# An antibody Fv against an XRE-family helix-turn-helix regulator

An aspartate in a short loop between two helices stood at the centre of this site, with two positive antibody side chains reaching towards it. The target was a Bacillaceae transcriptional regulator with an XRE-family helix-turn-helix domain, possibly only one domain of the full protein. All structures and changes in binding described here came from prediction, not experiment.

Target sequence: MNNLGERIKRIRLSKDISTEQLAILAGVNQSTISRIESNVRSTTIETLFKICEALEVTIVDLFEDNKNLPPDLLNLIITAKKLSPQQRKKITEMIESFIN

Starting antibody Fv: VH: QVQLKESGPGLVAPSQSLSITCTVSGFSLTSESVHWVRQPPGKGLEWLGMMRGNGLTFYNSALKSRLSISKDNSKSQVFLKMNSLQTDDTAMYYCASLVILESGRKEYWGQGTSVTVSS VL: DIVMTQSPSSLAMSVGQKVTMNCKSSQSLLDKDDGINFLAWYQQKPGQSPKLLIYFASTRESGVPDRFIGSGSGTDFTLTISSVEAEDLADYFCQQKFPSVRTFGGGTKVEIK

Predicted starting complex, target first:
């Protein structure tokens, strides 16, 4: 999980997409892309979803070569997609407290 | 194995519409972009547009009003339509895609299809 | 849109000579955030489809011989063939891939004497 920003950058470059292009496709500021690629903790699950759509990958593809993502972690992510933005914000805060 | 193949009408009268099909194999149109490029006889390459896996399209600004790109993911086909043809639209038409494989990324081009706009 | 200008329009060289051709863009192709130039070089041999030679200004595509050398940054780019071979008879095009609309240069025709 600690190299998610580098994973985003690798996928972006593999598709010949500049940071400006990714920002346009994801509907975010270019500075937002730069911050996420250097420090993923600066973003929300909603923004990560927009990036996934823009790169045409799934959220699972963003994880490093942990070829066996724990099924319960994957289920948490899938379930979070069903939540409201406010509910997802609370889940993000809980996850951040876990990492820190 | 990745392949792209263009097929088109060959000869088209002025003021008519052009329709060209790019049939792909070895990758999914839902995950990779397809680009259209043309080349008039004896001249350089001109990028026409692209379609992303999610269906979003981008077009050459000078030709945008006459171009439309669409696709059928289930048939692995991407379509280029160009309206109001003139003789200077005579060209070789190519489709191309940057494809991400386990062995790495590689750009693939079709062999092209010749279109002549003439009475 | 970004205008790509190539020079010279044509040249003729003997086998073993160094070939240099230039590509200029009307705007910088450098992504300031990652230091990568979104510039590609293509080779088109007579009767064939274009083939990608170089991407990111200086990275060779798989299978491209070491004699093909891309360099430059920002608005000024160069393709060099360090020792040209008979099989290098082709048209060469630069292309900008920045941002969504792509444009090709006018091309450089390389002939072998």
């Amino acid at each position: 999980m600690n190299n998610l920003g580098e994973r985003i950058k690798r996928i972006r470059l593999s598709k010949d997409i500049s940071t400006e292009q990714l920002a346009i496709l994801a509907g975010v500021n270019q500075s937002t892309i730069s911050r996420i690629e250097s420090n993923v903790r600066s973003t929300t699950i909603e923004t990560l979803f927009k990036i996934c759509e823009a790169l045409e990958v799934t959220i699972v593809d963003l994880f490093e070569d942990n070829k066996n993502l724990p099924p319960d972690l994957l289920n948490l992510i899938i379930t979070a997609k069903k939540l409201s933005p406010q509910q997802r914000k609370k889940i993000t805060e809980m996850i951040e407290s876990f990492i820190n | 194995q990745v392949q792209l193949k263009e097929s088109g009408p060959g000869l088209v009268a002025p003021s008519q519409s052009l329709s060209i099909t790019c049939t792909v194999s070895g990758f999914s149109l839902t995950s990779e972009s397809v680009h259209w490029v043309r080349q008039p006889p004896g001249k350089g390459l001109e990028w026409l547009g692209m379609m992303r896996g999610n269906g979003l399209t981008f077009y050459n600004s000078a030709l945008k009003s006459r171009l439309s790109i669409s696709k059928d993911n289930s048939k692995s086909q991407v379509f280029l339509k160009m309206n109001s043809l003139q003789t200077d639209d005579t060209a070789m038409y190519y489709c191309a895609s940057l494809v991400i494989l386990e062995s790495g990324r590689k750009e693939y081009w079709g062999q092209g299809t010749s279109v002549t706009v003439s009475s | 849109d970004i205008v790509m200008t190539q020079s010279p329009s044509s040249l003729a060289m003997s086998v073993g000579q160094k070939v240099t051709m230039n590509c200029k863009s009307s705007q910088s192709l450098l992504d300031k955030d990652d230091g990568i130039n979104f510039l590609a070089w293509y080779q088109q041999k007579p009767g064939q489809s274009p083939k990608l030679l170089i991407y990111f200004a200086s990275t060779r595509e798989s299978g491209v011989p070491d004699r093909f050398i891309g360099s430059g940054s920002g608005t000024d780019f160069t393709l060099t063939i360090s020792s040209v071979e008979a099989e290098d008879l082709a048209d060469y095009f630069c292309q900008q891939k920045f941002p969504s609309v792509r444009t090709f240069g006018g091309g450089t025709k390389v002939e072998i004497k």

Numbering is sequential along each chain, not by an antibody scheme. Binder residues are called heavy or light, and all others belong to the target.

At the start, target Asp16 formed salt bridges with heavy Arg105 and light Lys97. Light CDR1 lay across target Arg12 and Thr19, while heavy CDR2 held Glu56 at another edge of the site. Each design was made from the best design so far and compared with it.

## The light chain around Ser18 and Thr19

Light Phe98→Thr was predicted to be deleterious and was dropped. The CDR3 phenylalanine had rested against target Ser18, whereas threonine only grazed Ser18 and Gln21. Light Asp31 also lost its salt bridge to Arg12. A short, branched side chain probably filled this space too poorly.

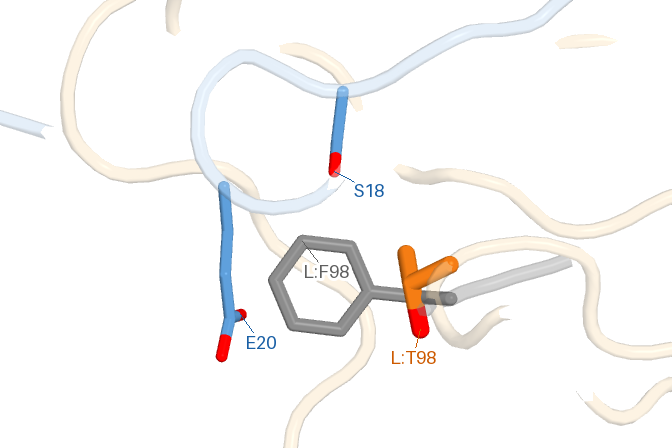
Light Phe98→Thr near target Ser18 and Glu20, with the old side chain in gray, the new one in orange and target residues in blue. These views use one predicted model apiece and draw its polar contacts as dashes; the text counts only contacts that most of the models share.

With light Asp31→Tyr, predicted binding was greatly reduced, so the aspartate stayed. It had paired with target Arg12 and hydrogen-bonded to both the backbone and side chain of Thr19. Tyrosine merely leaned on Ser18. Light Asp33 lost its own bond to Thr19, light Phe98 left Ser18, and light Asp34 came near the like charge of Glu37, suggesting that the ring disturbed its neighbours too.

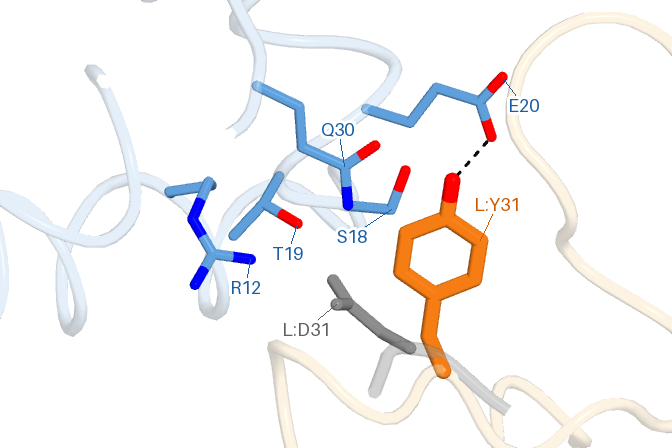
Light Asp31→Tyr with target Arg12, Ser18, Thr19, Glu20 and Gln30.

## Heavy CDR2 and the acidic stretch of light CDR1

Heavy Asn54→His improved predicted binding and became the best design so far. Both residues lay against target Glu56 and hydrogen-bonded to it through their backbone. The imidazole may have offered a better surface to the glutamate, but the unchanged contacts did not explain the gain.

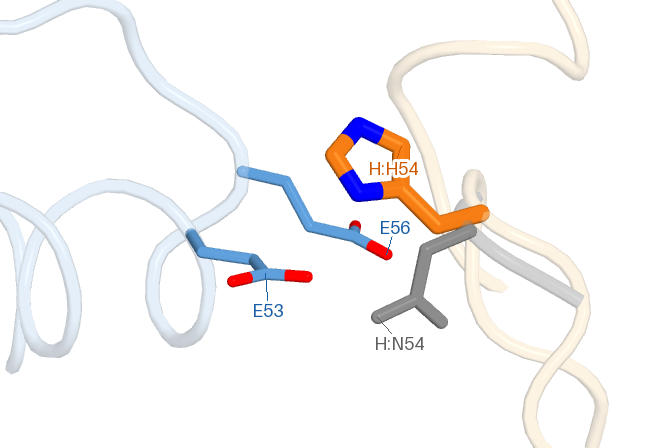
Heavy Asn54→His beside target Glu53 and Glu56.

Light Asp31→Asn/Asp33→Gln was predicted to be strongly deleterious and was discarded. Asn31 kept a hydrogen bond to target Thr19 but lost the backbone bond and the Arg12 salt bridge. Gln33 bonded to Ser34 instead of Thr19 and Gln30. Light Asp34 again approached Glu37, and a new salt bridge between heavy Glu32 and target Lys15 was evidently too little compensation. The loss could not be assigned to either amide alone.

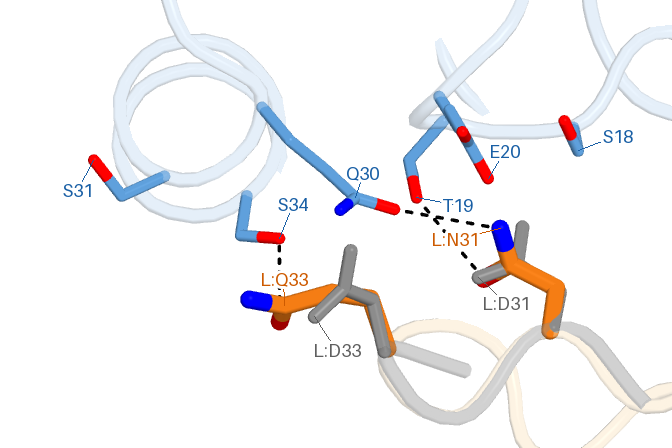
Light Asp31→Asn/Asp33→Gln, with the old binder laid onto the new pose, near target Ser18, Thr19, Glu20, Gln30, Ser31 and Ser34.

Heavy Leu56→Gln/light Asp34→Glu reduced predicted binding and was not kept. Heavy position 56 only brushed target Leu25 before and after. Light Glu34 preserved the salt bridge to Arg12 but sat close to Glu37, while light Asp31 lost Arg12 and light Asp33 no longer nestled against Thr19 and Ser34. The longer acid was the likelier cause, although it was not tested alone.

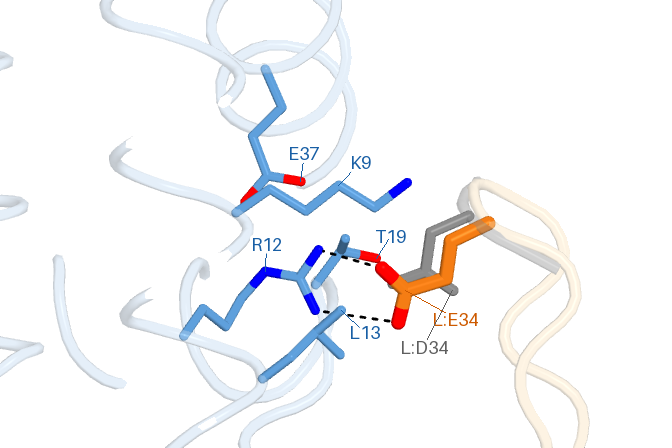
Light Asp34→Glu among target Lys9, Arg12, Leu13, Thr19 and Glu37.

Light Asp31→Ser/Phe98→Tyr left predicted binding essentially unchanged, and neither replacement was retained. Serine gave up the aspartate's bonds to target Arg12 and Thr19, and light Asp34 drew near Glu37. Tyr98, however, kept the Ser18 contact and added a hydrogen bond to Glu20, while the backbone of light Pro99 bonded to Gln21. Gains in CDR3 may have offset losses in CDR1. In this setting, at least, Asp31 was dispensable.

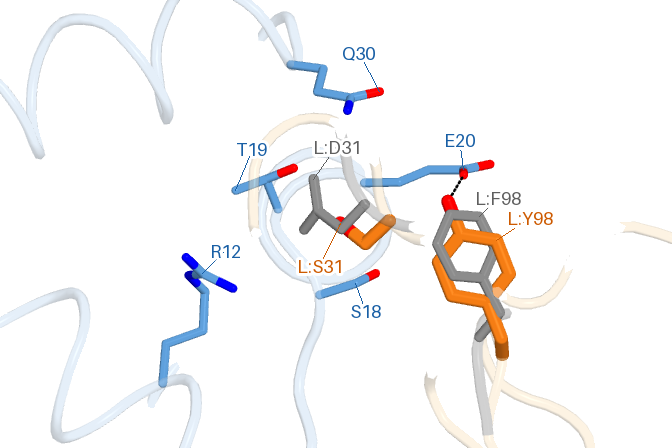
Light Asp31→Ser/Phe98→Tyr with target Arg12, Ser18, Thr19, Glu20 and Gln30.

Heavy Phe58→Met/light Asp33→Phe was predicted to be beneficial, and both replacements were carried forward. Heavy Phe58 had hardly reached target Leu25, and methionine made no lasting contact. Light Phe33 traded hydrogen bonds to Thr19 and Gln30 for a broad contact with Gln30, Ser31 and Ser34. A ring can cover such uncharged polar residues without the cost of stripping water from a carboxylate. That was a plausible source of the gain, though the two changes were not separated.

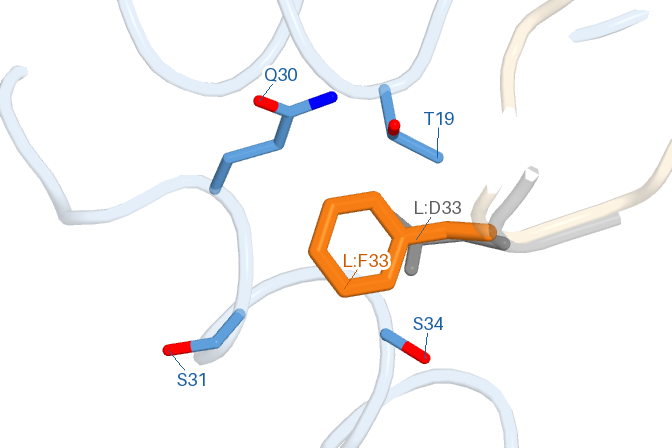
Light Asp33→Phe against target Thr19, Gln30, Ser31 and Ser34.

## The Arg12 to Ser18 segment and its flanks

Light Phe33→Ser/Phe38→Tyr was predicted to be neutral, leaving the best design so far in place. Ser33 touched only target Thr19, abandoning the surface the ring had covered. Phe38 had lain over Asp16, Ile17 and Ser18; tyrosine kept the latter two and added hydrogen bonds to Arg12 and the Ile17 backbone. Light Asp34 also gained contact with Thr19. A useful hydroxyl may have balanced a lost ring.

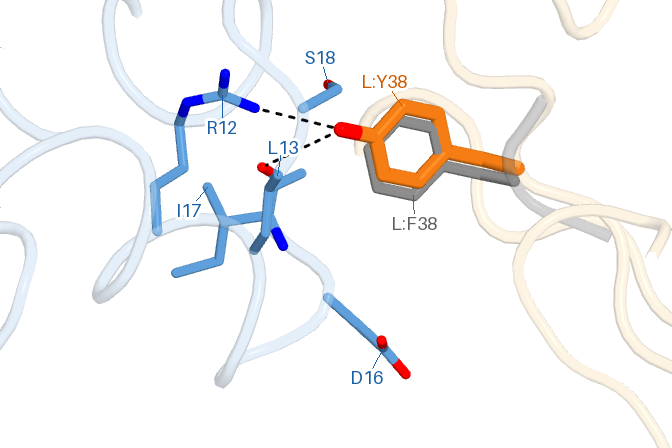
Light Phe38→Tyr with target Arg12, Leu13, Asp16, Ile17 and Ser18.

Predicted binding fell sharply with heavy Arg105→Lys/light Phe56→Tyr, and the pair was dropped. The arginine, in heavy CDR3, had bridged target Asp16 and the Leu13 backbone, while the phenylalanine, in light CDR2, had rested on Leu13. The variant could not be placed reliably on the target, so its contacts were unknown. Lysine lacks arginine's forked hydrogen-bonding head, and tyrosine might bring a hydroxyl near a hydrophobic contact, so either could have contributed.

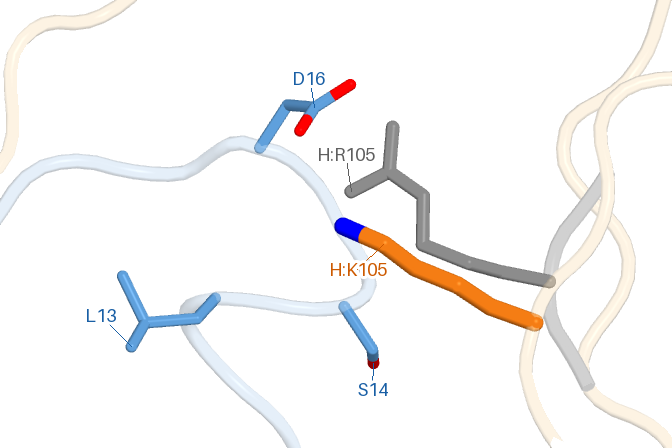
Heavy Arg105→Lys with target Leu13, Ser14 and Asp16.

Light Ser100→Thr made no real difference to predicted binding and was not adopted. Serine had skimmed target Gln21, and threonine skimmed both Gln21 and Ile24. This CDR3 position seemed too peripheral for an extra methyl group to matter.

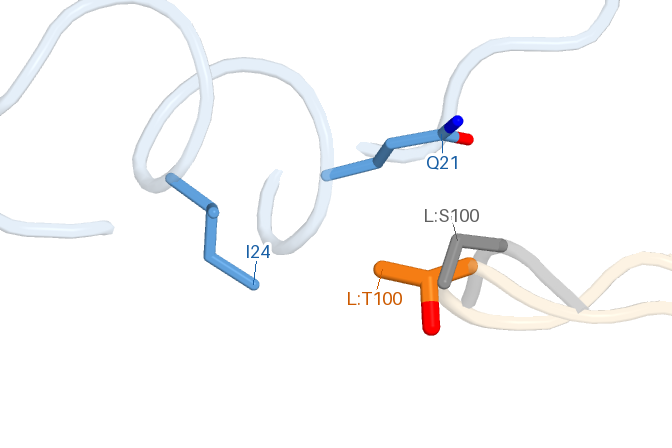
Light Ser100→Thr near target Gln21 and Ile24.

Light Asp31→Glu was predicted to be deleterious, and aspartate was kept. Glutamate preserved the hydrogen bonds to target Thr19, added one to Gln30 and touched Ser18, but lost the Arg12 salt bridge. The extra methylene apparently put the same charge in a less useful place, despite the added contacts.

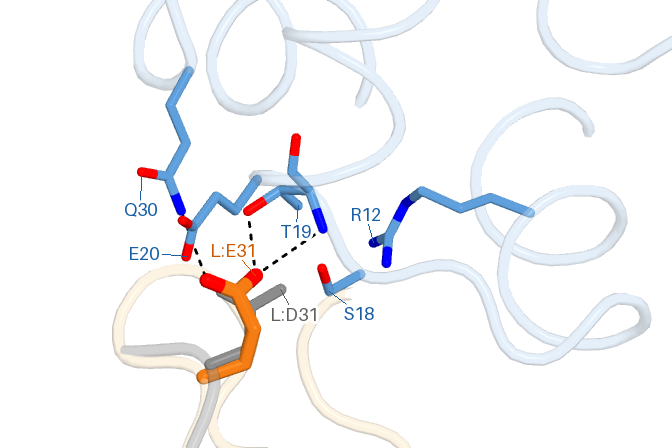
Light Asp31→Glu with target Arg12, Ser18, Thr19, Glu20 and Gln30.

Light Asp34→Ser caused a large drop in predicted binding and was set aside. The aspartate had formed a salt bridge with target Arg12, and without it no dependable binding geometry emerged. Together with the earlier glutamate design, this suggested that both the charge and the short reach of Asp34 mattered.

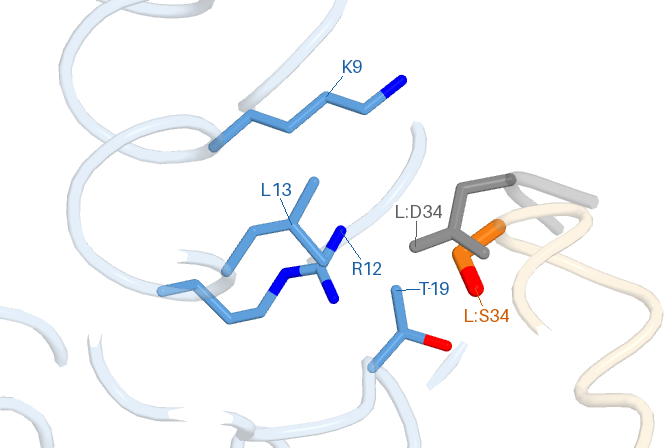
Light Asp34→Ser, with the variant laid onto the earlier design's pose, near target Lys9, Arg12, Leu13 and Thr19.

## The heavy-chain contacts with Glu56 and Asp16

Heavy His54→Lys/Arg105→Tyr greatly reduced predicted binding and was not taken further. Lys54 kept the same contacts with target Glu56 and gained no salt bridge. Tyr105 lay against Ser14, losing both the Asp16 salt bridge and the bond to the Leu13 backbone. Both designs that removed Arg105 had fared much worse, which pointed to the arginine, although each carried a second replacement.

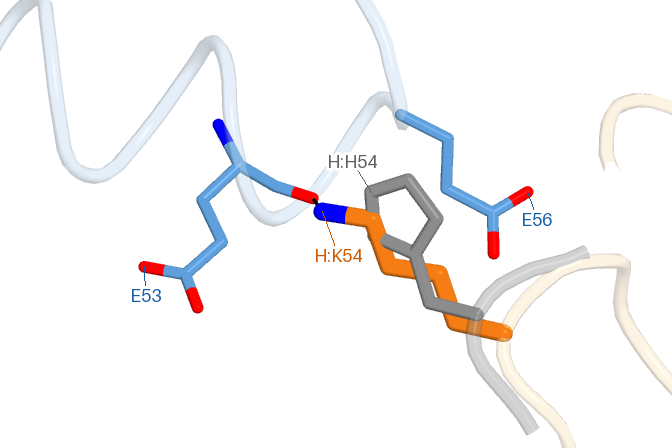
Heavy His54→Lys beside target Glu53 and Glu56.

## The light chain from Arg12 to Ser34

Light Phe38→Tyr/Phe98→Leu improved predicted binding and became the best design so far. Tyr38 again gave up contact with target Asp16, stayed on Ile17 and Ser18, and hydrogen-bonded to Arg12. Where Phe98 had pressed against Ser18, Leu98 bonded through its backbone to Ser18 and Gln21. The backbone of light Lys97 also reached Gln21, and light Phe33 and Asp34 both gained contact with Thr19. Leucine may have let CDR3 settle closer while retaining bulk that threonine lacked, but its share of the gain was not isolated.

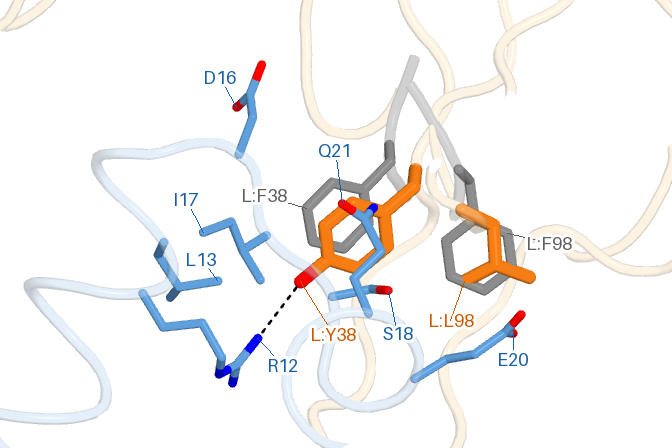
Light Phe38→Tyr/Phe98→Leu with target Arg12, Leu13, Asp16, Ile17, Ser18, Glu20 and Gln21.

Light Phe33→Met/Tyr38→Phe was predicted to be strongly deleterious, and both positions were left as they had been. Met33 still touched target Thr19, Gln30 and Ser34 but missed Ser31. Phe38 regained Asp16 and lost the hydrogen bond to Arg12. Light Asp34 slipped off Thr19, while heavy Arg52 picked up Leu25. The result fitted a preference for the ring at 33 and the hydroxyl at 38, without showing which mattered more.

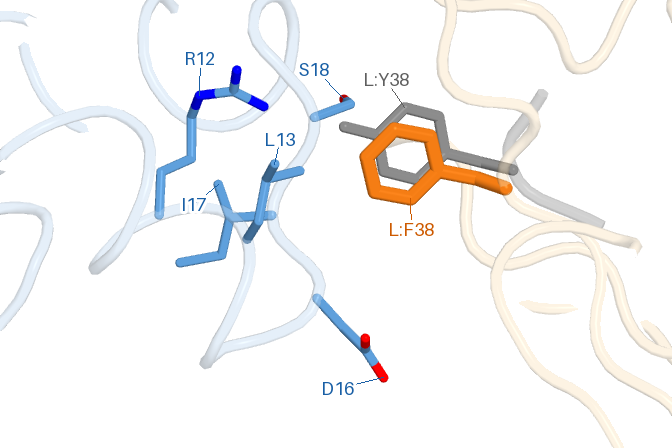
Light Tyr38→Phe with target Arg12, Leu13, Asp16, Ile17 and Ser18.

## The interface as a whole

The best design overall combined heavy Asn54→His/Phe58→Met with light Asp33→Phe/Phe38→Tyr/Phe98→Leu. Its predicted binding was greatly improved over the start, and its interface was modelled with confidence.

Final antibody Fv: VH: QVQLKESGPGLVAPSQSLSITCTVSGFSLTSESVHWVRQPPGKGLEWLGMMRGHGLTMYNSALKSRLSISKDNSKSQVFLKMNSLQTDDTAMYYCASLVILESGRKEYWGQGTSVTVSS VL: DIVMTQSPSSLAMSVGQKVTMNCKSSQSLLDKFDGINYLAWYQQKPGQSPKLLIYFASTRESGVPDRFIGSGSGTDFTLTISSVEAEDLADYFCQQKLPSVRTFGGGTKVEIK

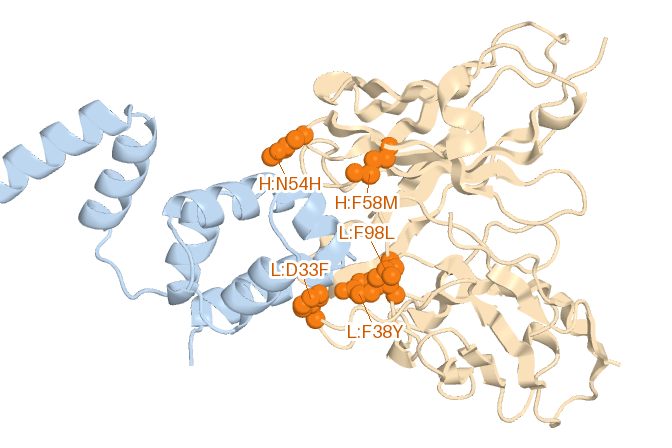
The whole final complex, with the target in pale blue, the binder in pale orange and the side chains that differ from the start as orange spheres.

The predictions favored holding target Asp16 between heavy Arg105 and light Lys97, with the arginine also reaching the Leu13 backbone. Target Arg12 was best met by a short acid at light 34 and a tyrosine hydroxyl at light 38. Aspartate suited light 31, where it bonded to Thr19, although its early salt bridge to Arg12 was absent from the final model.

Around this polar core, the models favored an aromatic ring at light 33 over Gln30, Ser31 and Ser34, and leucine at light 98, whose backbone met Ser18 and Gln21. Target Glu56 was held by heavy Arg52 and the backbone of heavy Gly53 and His54, with histidine preferred to asparagine. Hydrophobic side chains remained against the Leu13 to Asp16 stretch, namely light Ile36 and Phe56 and heavy Leu98 and Ile100, though none was varied alone.

The predictions argued against replacing heavy Arg105, removing the charge at light 34, lengthening either light CDR1 aspartate to glutamate, or placing tyrosine at light 31 or threonine at light 98. They favored short acids that reached Arg12 and Thr19 while staying clear of target Glu37.